# Nanobody substitutions against a YbaB/EbfC family protein

The target is a nucleoid-associated protein of the YbaB/EbfC family from Chloroflexota.

Target sequence: MSRQKNKPNKLSKGAGGIKGKFKQIQQLKQMQEEMKKTRSALAKEVVTVVSSEGGVTIEITGDQRVENILISKEFFASVDAKSLEDVLVKSVNEAIEQSQSLAASRLEKLTSGLGLGLS

Starting nanobody, numbered sequentially along the chain: QVQLQESGGGLVQPGGSLRLSCAASGSTDSILRTGWYRQAPGKQREQVATILRNGNIKYADSVKGRFTISRDNAKNTVYLQMNSLKPEDTAVYYCNARWLDSSGEVVNSWGQGTQVTVSS

Predicted structure:
């Protein structure tokens, strides 16, 4: 009978010990699955950044991959290579920052709205 | 202001082929990407194929090798060639364009949708 084996413990005041450890493992697995879903969704989300003066637009995914850059004809005709390079550096870094902020926000919502084993 | 007009949907047997067309008009120079989405009854709308301004192409895993997206810039038209069609491909297919308006805001334009039915 299960009583024979499990009673022993008497050190079992850890009565929640094994059951608590299994619950904790289940919660970690569920968290890992939700994190995988979140990362996969971020790879498909697109953030669009427009340079402050206009003229350059960047599409970047939530996992920081630049997918697309638009340089308007009017802006291209109005700048030299050095000016365009400066705008691109600024715009790409802004796109990376916005992508990182999106990812951080989604991960914070996952962890704070957890319910996973905390309820 | 980007308007989209789809055409080419219809009824086809499994294994058959259809070609969808999406003609864009208006501010077409501001388009960042154009693509096809589909929605089956009771399902969420899903991306099928997208072509970016730079020519890069993205496909849903379920259609890779069977569907081909292409673009004719002179006609401002994007095509979806659908081969080896399966009953699971039955859906309303929507053209979408993601573009910048004159104030620099990102806008999505959608076509009205065209029905594709694959029935044995």
């Amino acid at each position: 009978m299960s009583r024979q084996k499990n009673k022993p413990n008497k050190l079992s005041k850890g009565a929640g010990g094994i059951k608590g450890k299994f619950k904790q493992i289940q919660q970690l697995k569920q968290m890992q699955e939700e994190m995988k879903k979140t990362r996969s969704a971020l790879a498909k989300e697109v953030v669009t950044v427009v340079s402050s003066e206009g003229g350059v637009t960047i599409e970047i995914t939530g996992d920081q991959r630049v997918e697309n850059i638009l340089i308007s004809k009017e802006f291209f005709a109005s700048v030299d290579a050095k000016s365009l390079e400066d705008v691109l550096v600024k715009s790409v870094n802004e796109a990376i920052e916005q992508s990182q902020s999106l990812a951080a926000s989604r991960l914070e919502k996952l962890t704070s709205g957890l319910g996973l084993g905390l309820s | 202001q980007v308007q989209l007009q789809e055409s080419g949907g219809g009824l086809v047997q499994p294994g058959g082929s259809l070609r969808l067309s999406c003609a864009a008009s208006g501010s077409t120079d501001s388009i960042l990407r154009t693509g096809w989405y589909r929605q089956a009854p009771g399902k969420q709308r899903e991306q099928v194929a997208t072509i970016l301004r730079n020519g890069n192409i993205k496909y849903a895993d379920s259609v890779k090798g069977r569907f081909t997206i292409s673009r004719d810039n002179a006609k401002n038209t994007v095509y979806l060639q659908m081969n080896s069609l399966k009953p699971e491909d039955t859906a309303v297919y929507y053209c979408n364009a993601r573009w910048l308006d004159s104030s620099g805001e990102v806008v999505n334009s959608w076509g009205q949708g065209t029905q594709v039915t694959v029935s044995s």

All structures and binding changes here are computational predictions, and none has been checked by measurement.

## Asn56Asp/Val106Ile

How does the starting design, the first baseline, respond to these substitutions in CDR2 and CDR3?

It is predicted to bind far more weakly, with no reliable pose. Binder Asn56 grazes target Glu67, and Val106 rests against target Thr48. Aspartate may repel the glutamate, or isoleucine may crowd the threonine.

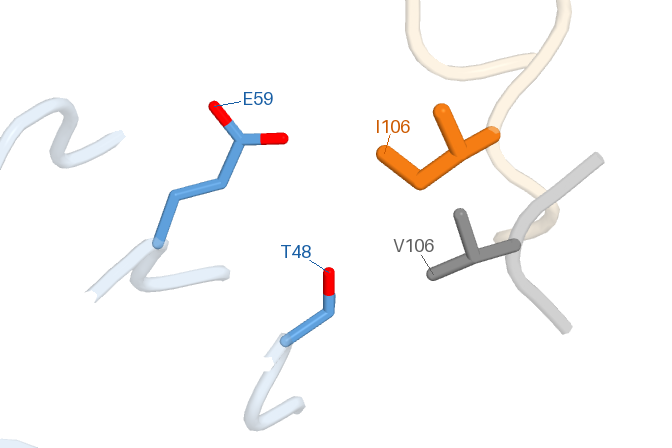
Val106Ile near target Thr48 and Glu59, with the old side chain gray, the new one orange and target residues blue. Each close-up shows one of several predicted models, with close polar atoms joined by dashes; a bond that most other predictions lack is treated as absent in the text.

## Arg33Leu/Asn56Glu

What happens with leucine in CDR1 and glutamate in CDR2?

The pair is expected to hurt greatly, leaving the pose uncertain. Binder Arg33 forms salt bridges with target Glu59 and Glu67, which leucine cannot do. Glu56 may also bring unwelcome negative charge to that patch.

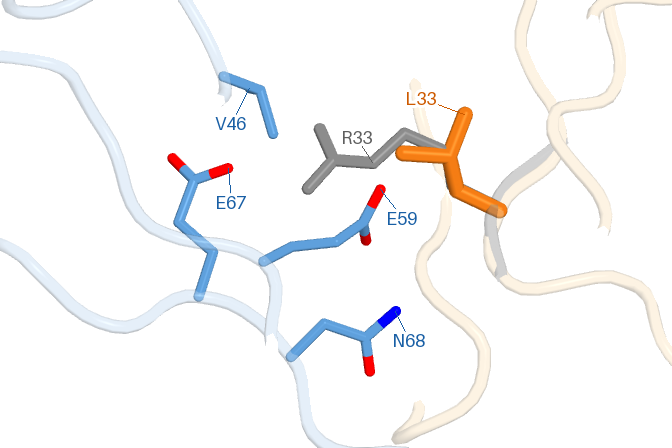
Arg33Leu overlaid on the earlier pose, near target Glu59 and Glu67.

## Ser30Ile/Arg33Lys

How do these two CDR1 substitutions fare?

They are predicted to be very damaging, and no credible pose emerges. Lysine keeps the charge but may lack the reach and forked tip needed to span both target glutamates. Isoleucine could also contribute, adding bulk where binder Ser30 only brushes target Leu70.

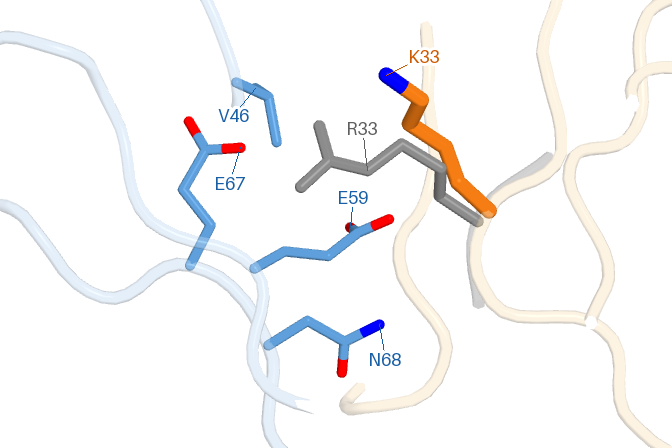
Arg33Lys near target Glu59 and Glu67.

## Arg98Lys/Gly104Asn

What follows from this pair in CDR3?

The variant is predicted to bind more tightly and becomes the baseline. Binder Lys98 keeps arginine's hydrogen bond to target Thr48 and salt bridge to Glu59. Binder Asn104 lies against target Val50, which glycine hardly reached. Either substitution could account for the gain.

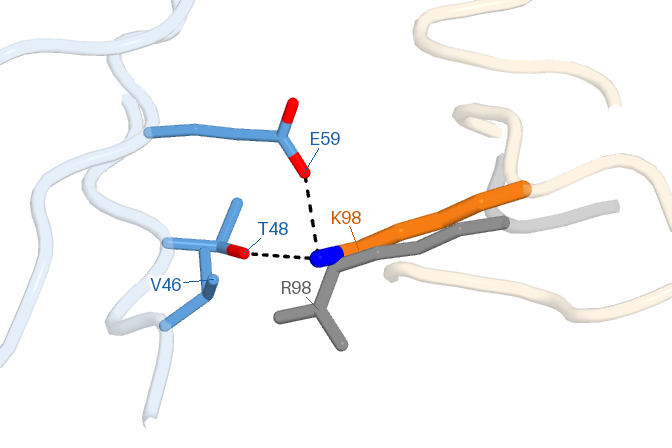
Arg98Lys near target Thr48 and Glu59.

## Leu32Gln/Arg53Tyr/Leu100Phe

What does one substitution in each CDR do?

The trio is expected to hurt badly and yields no dependable pose. In the baseline, binder Leu32 nestles against target Thr57, Glu59 and Leu70, Arg53 against target Leu70, and Leu100 against target Thr57. Polar glutamine and two rigid rings may fit this surface poorly.

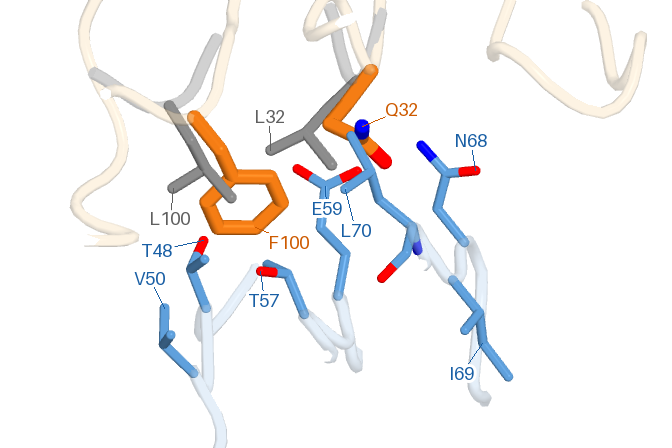
Leu32Gln/Leu100Phe overlaid on the earlier pose, near target Thr57, Glu59 and Leu70.

## Ser30Gly/Leu100Val

How do smaller residues in CDR1 and CDR3 perform?

They are predicted to be advantageous and join the baseline. Binder Gly30 still skims target Leu70, and Val100 keeps the contact with target Thr57. Binder Lys98 now also packs against target Thr48, and Asn104 hydrogen-bonds to the backbone of target Gly55. Less bulk may let CDR3 settle closer.

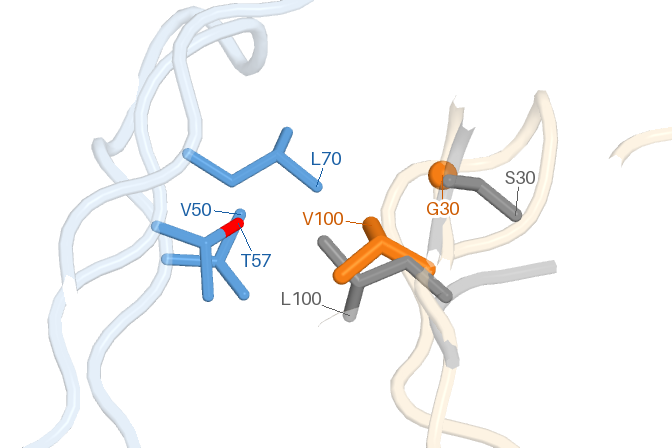
Leu100Val/Ser30Gly near target Val50, Thr57 and Leu70.

## Arg53His/Asn54Ser/Val107Leu

What comes of two substitutions in CDR2 and one in CDR3?

They are expected to help, and all three are carried forward. Binder His53 stays against target Leu70. Ser54 keeps the hydrogen bond to the target's Glu67 backbone, and adds packing and a backbone hydrogen bond with target Asn68. Leu107 has no lasting contact.

Binder Arg33 gains target Val46, while Asn104 loses target Gly54 and Gly55. A closer CDR2 fit is a plausible cause, though no substitution is tested alone.

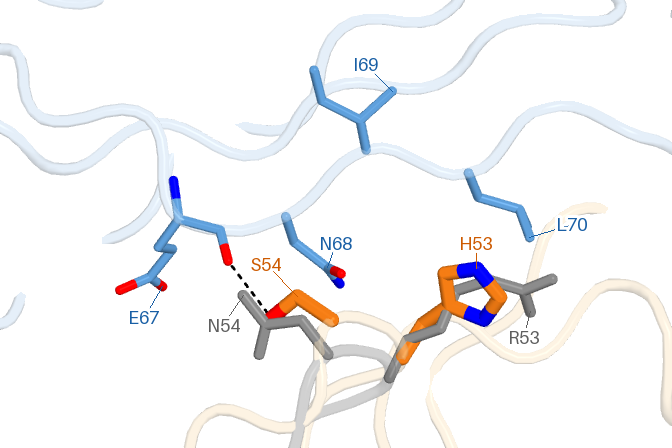
Asn54Ser/Arg53His near target Glu67, Asn68 and Leu70.

## Asn56Lys/Trp99Tyr/Asp101Ser

Does this set in CDR2 and CDR3 shift the prediction?

It is predicted to be tolerated, without gain, so the baseline stands. Binder Asn56, now hydrogen-bonded to the target's Glu67 backbone, gives way to a lysine that forms a salt bridge with that residue. The exchange may simply be even. Binder positions 99 and 101 make no steady contact before or after.

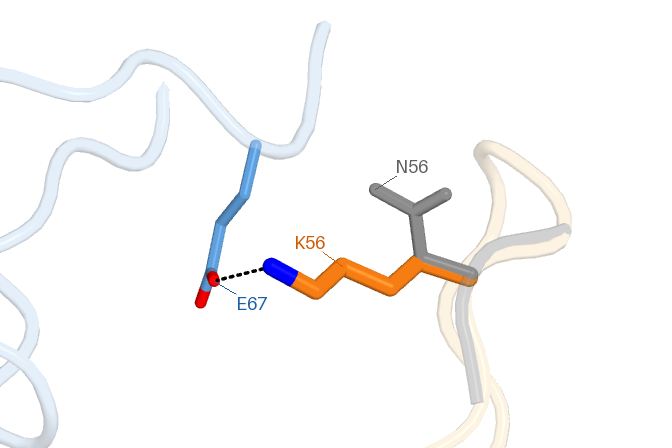
Asn56Lys near target Glu67.

## Leu32Met/Leu52Asn

What happens when leucines in CDR1 and CDR2 are replaced?

The variant is predicted to bind much worse. Binder Met32 keeps leucine's contacts. Asn52 still touches target Asn68 but trades packing on target Glu67 for hydrogen bonds to its backbone and to target Glu59. Binder Ser54 loses its bond to that backbone, although new contacts appear elsewhere. The added polar bonds may not repay the lost nonpolar packing.

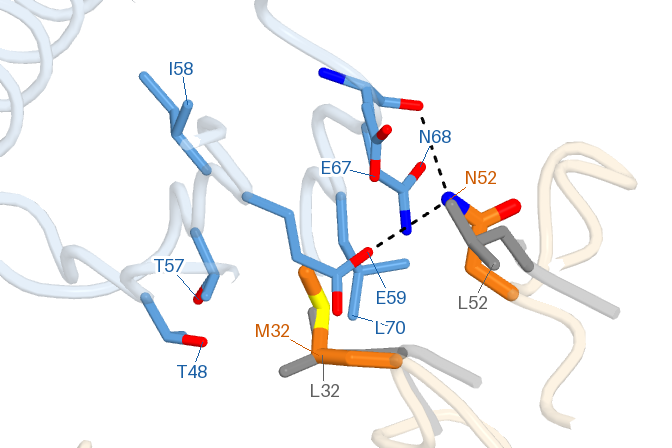
Leu32Met/Leu52Asn near target Thr57, Glu59, Glu67 and Asn68.

## Arg33Met/Ser54Ala

How do methionine in CDR1 and alanine in CDR2 fare?

They are predicted to be severely damaging, with no trustworthy pose. Methionine is long but uncharged, so it cannot reproduce binder Arg33's salt bridges to target Glu59 and Glu67. Alanine also removes Ser54's hydroxyl from beside the target's Glu67 backbone.

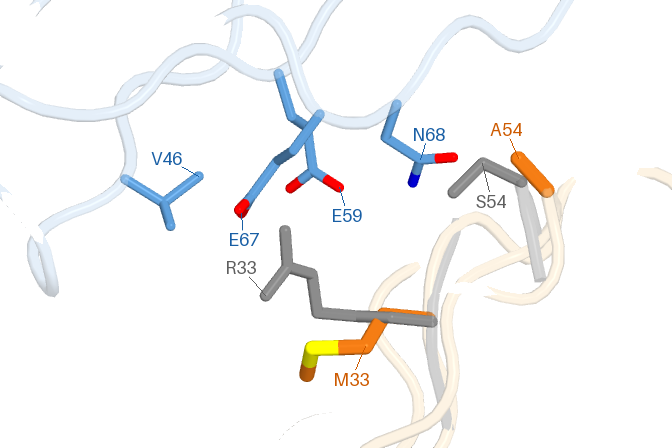
Arg33Met/Ser54Ala overlaid on the earlier pose, near target Glu59, Glu67 and Asn68.

## Leu52Tyr/Val100Tyr/Asn104Gln

What do larger side chains in CDR2 and CDR3 bring?

Binding is predicted to be far weaker. Binder Tyr52 keeps leucine's contacts with target Glu67 and Asn68, but Arg33 loses its salt bridge to that glutamate, perhaps through crowding. Tyr100 leaves target Thr57 for Val50 and the Gly55 backbone, while binder Gln104 moves from target Val50 to Gly54.

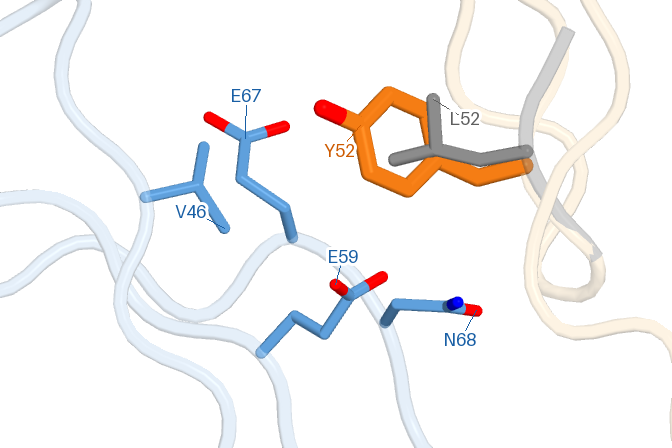
Leu52Tyr near target Val46, Glu59, Glu67 and Asn68.

## Asp29Asn/Leu32Tyr

What is the effect of an amide and an aromatic ring in CDR1?

They are expected to hurt substantially. Neutral Asn29 forfeits the binder's salt bridge to target Lys73. Tyr32 keeps leucine's contacts and hydrogen-bonds to target Thr48, while binder Lys98 loses its bonds to target Thr48 and Glu59. The ring may be displacing the lysine.

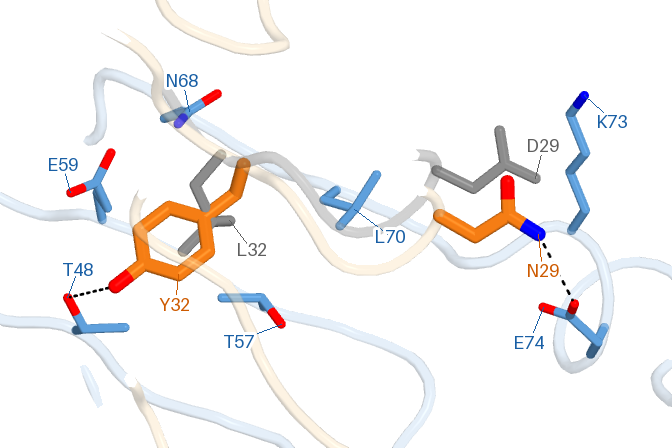
Leu32Tyr/Asp29Asn near target Thr48, Glu59 and Lys73.

## Gly30Ser/Asn108His

What if CDR1 regains its serine and CDR3 takes a histidine?

The variant is predicted to bind about equally well, and the baseline is kept. Binder position 30 only grazes target Leu70 either way, and 108 has no steady contact. Binder Arg33 slips off target Val46 and Val106 off target Thr48, at little apparent cost.

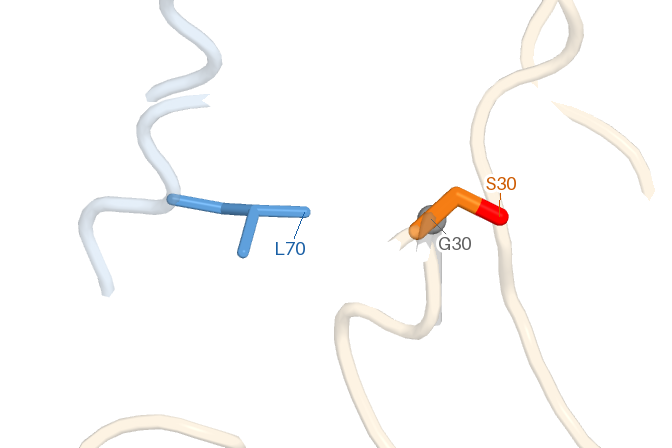
Gly30Ser near target Leu70.

## Ile31Asn/Ser54Glu

How does this pair in CDR1 and CDR2 compare with the baseline?

It is predicted to bind worse. Binder position 31 hardly touches target Leu70 with either residue. Glu54 keeps serine's contacts with target Asn68 but loses the hydrogen bond to the target's Glu67 backbone. That loss, along with nearby like charges, may explain the decline.

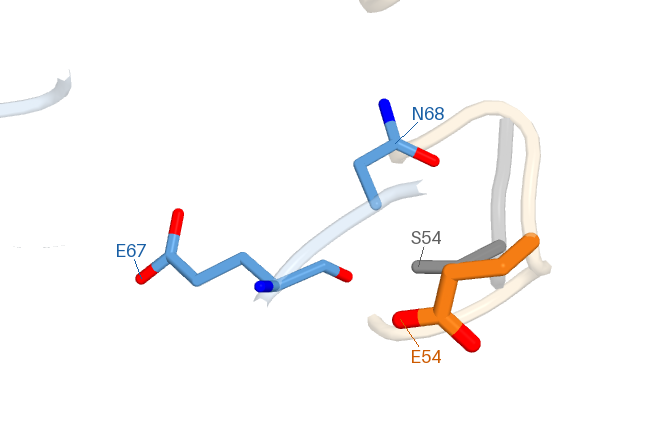
Ser54Glu near target Glu67 and Asn68.

## Asn56Leu/Asn104Gly

What happens when asparagines in CDR2 and CDR3 are exchanged?

The substitutions are predicted to be neutral and are not adopted. Binder Leu56 packs against target Glu67 in place of a hydrogen bond. Gly104 largely lets go of target Val50, and binder Val100 loses target Thr57. Neither asparagine appears essential.

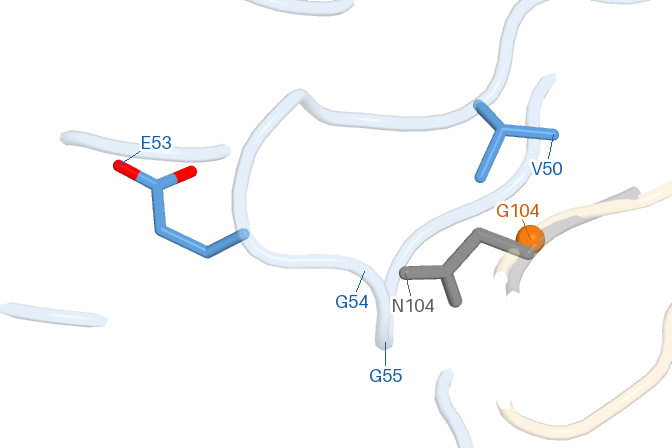
Asn104Gly near target Val50, Gly54 and Gly55.

## His53Tyr/Ser54Asp

How do these neighboring CDR2 substitutions fare?

They are expected to do great harm, and the pose becomes unreliable. Tyrosine may be too bulky for binder His53's place against target Leu70. Aspartate replaces Ser54's hydrogen-bond donor with a negative charge near target Glu67.

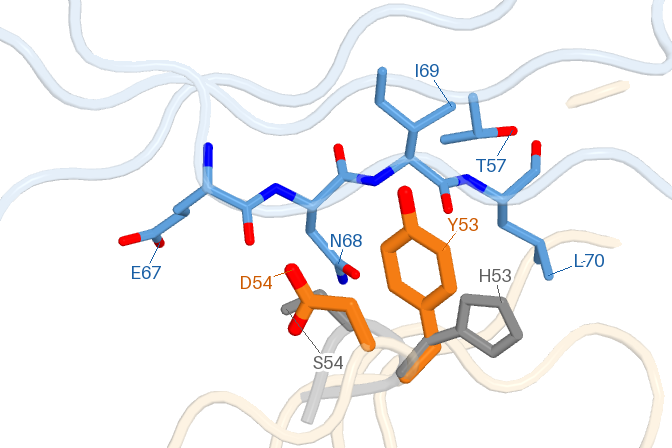
His53Tyr/Ser54Asp overlaid on the earlier pose, near target Glu67, Asn68 and Leu70.

## Gly30Trp/Asn104Lys

What do tryptophan in CDR1 and lysine in CDR3 change?

They are predicted to be tolerated but no better, so the baseline remains. Binder Trp30 reaches target Ser72, where glycine only skimmed Leu70. Lys104 keeps target Val50, adds Gly54 and hydrogen-bonds to the target's Ser52 backbone. These contacts may be too peripheral to matter.

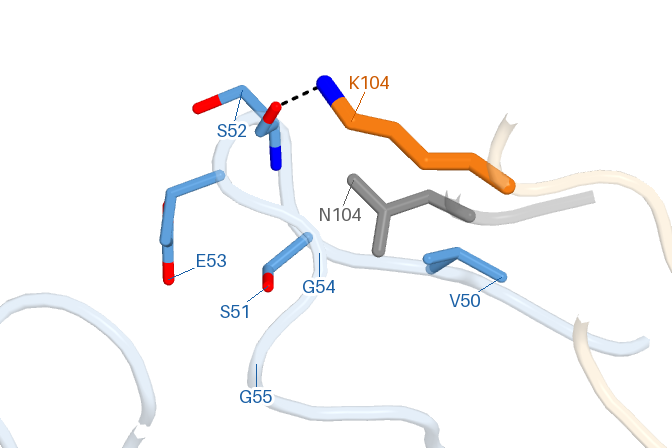
Asn104Lys near target Val50, Ser52 and Gly54.

## Ser54Arg/Val100Ser

What results from arginine in CDR2 and serine in CDR3?

The variant is predicted to bind more weakly and is set aside. Binder Arg54 still touches target Asn68 but loses both of serine's hydrogen bonds, suggesting that fit matters more here than positive charge. Ser100 swaps valine's packing against target Thr57 for a hydrogen bond, which may also cost something.

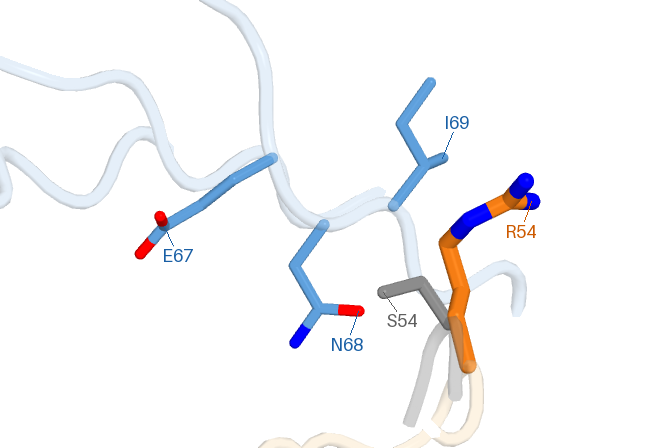
Ser54Arg near target Glu67 and Asn68.

## The overall best design

The best design carries Ser30Gly/Arg53His/Asn54Ser/Arg98Lys/Leu100Val/Gly104Asn/Val107Leu. It is predicted to bind far better than the starting nanobody, with a confidently modelled interface.

Its sequence: QVQLQESGGGLVQPGGSLRLSCAASGSTDGILRTGWYRQAPGKQREQVATILHSGNIKYADSVKGRFTISRDNAKNTVYLQMNSLKPEDTAVYYCNAKWVDSSNEVLNSWGQGTQVTVSS

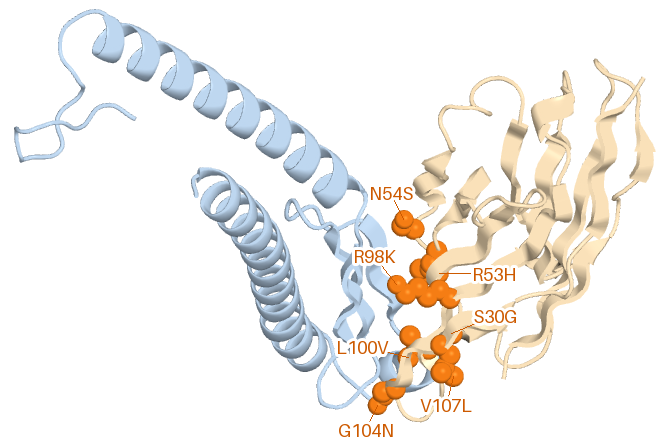
The whole final complex, with the target pale blue, the binder pale orange and side chains that differ from the start as orange spheres.

## What this target wants from a binder

Because substitutions come in groups, preferences at single positions are inferences. The predictions favor positive charge facing the target's acidic strands: binder Arg33 spanning Glu59 and Glu67, Lys98 meeting Glu59 and Thr48, and Lys58 meeting Glu67. Binder Asp29 complements the target's helical Lys73.

They also favor modest nonpolar side chains: binder Leu32 against target Thr57, Glu59 and Leu70, Leu52 against target Glu67 and Asn68, Val100 against target Thr57, and Val106 against target Thr48. In CDR2, His53 suits target Leu70, and small, polar Ser54 suits the target's Glu67 backbone and Asn68. Binder positions 30, 56 and 104 accept several residues, as long as 56 is not acidic.

The predictions argue against replacing binder Arg33, even with lysine, against charge at 54, and against tyrosine or phenylalanine at 32, 52, 53 or 100. New contacts appear to be worth little when they displace the central salt bridges and hydrogen bonds.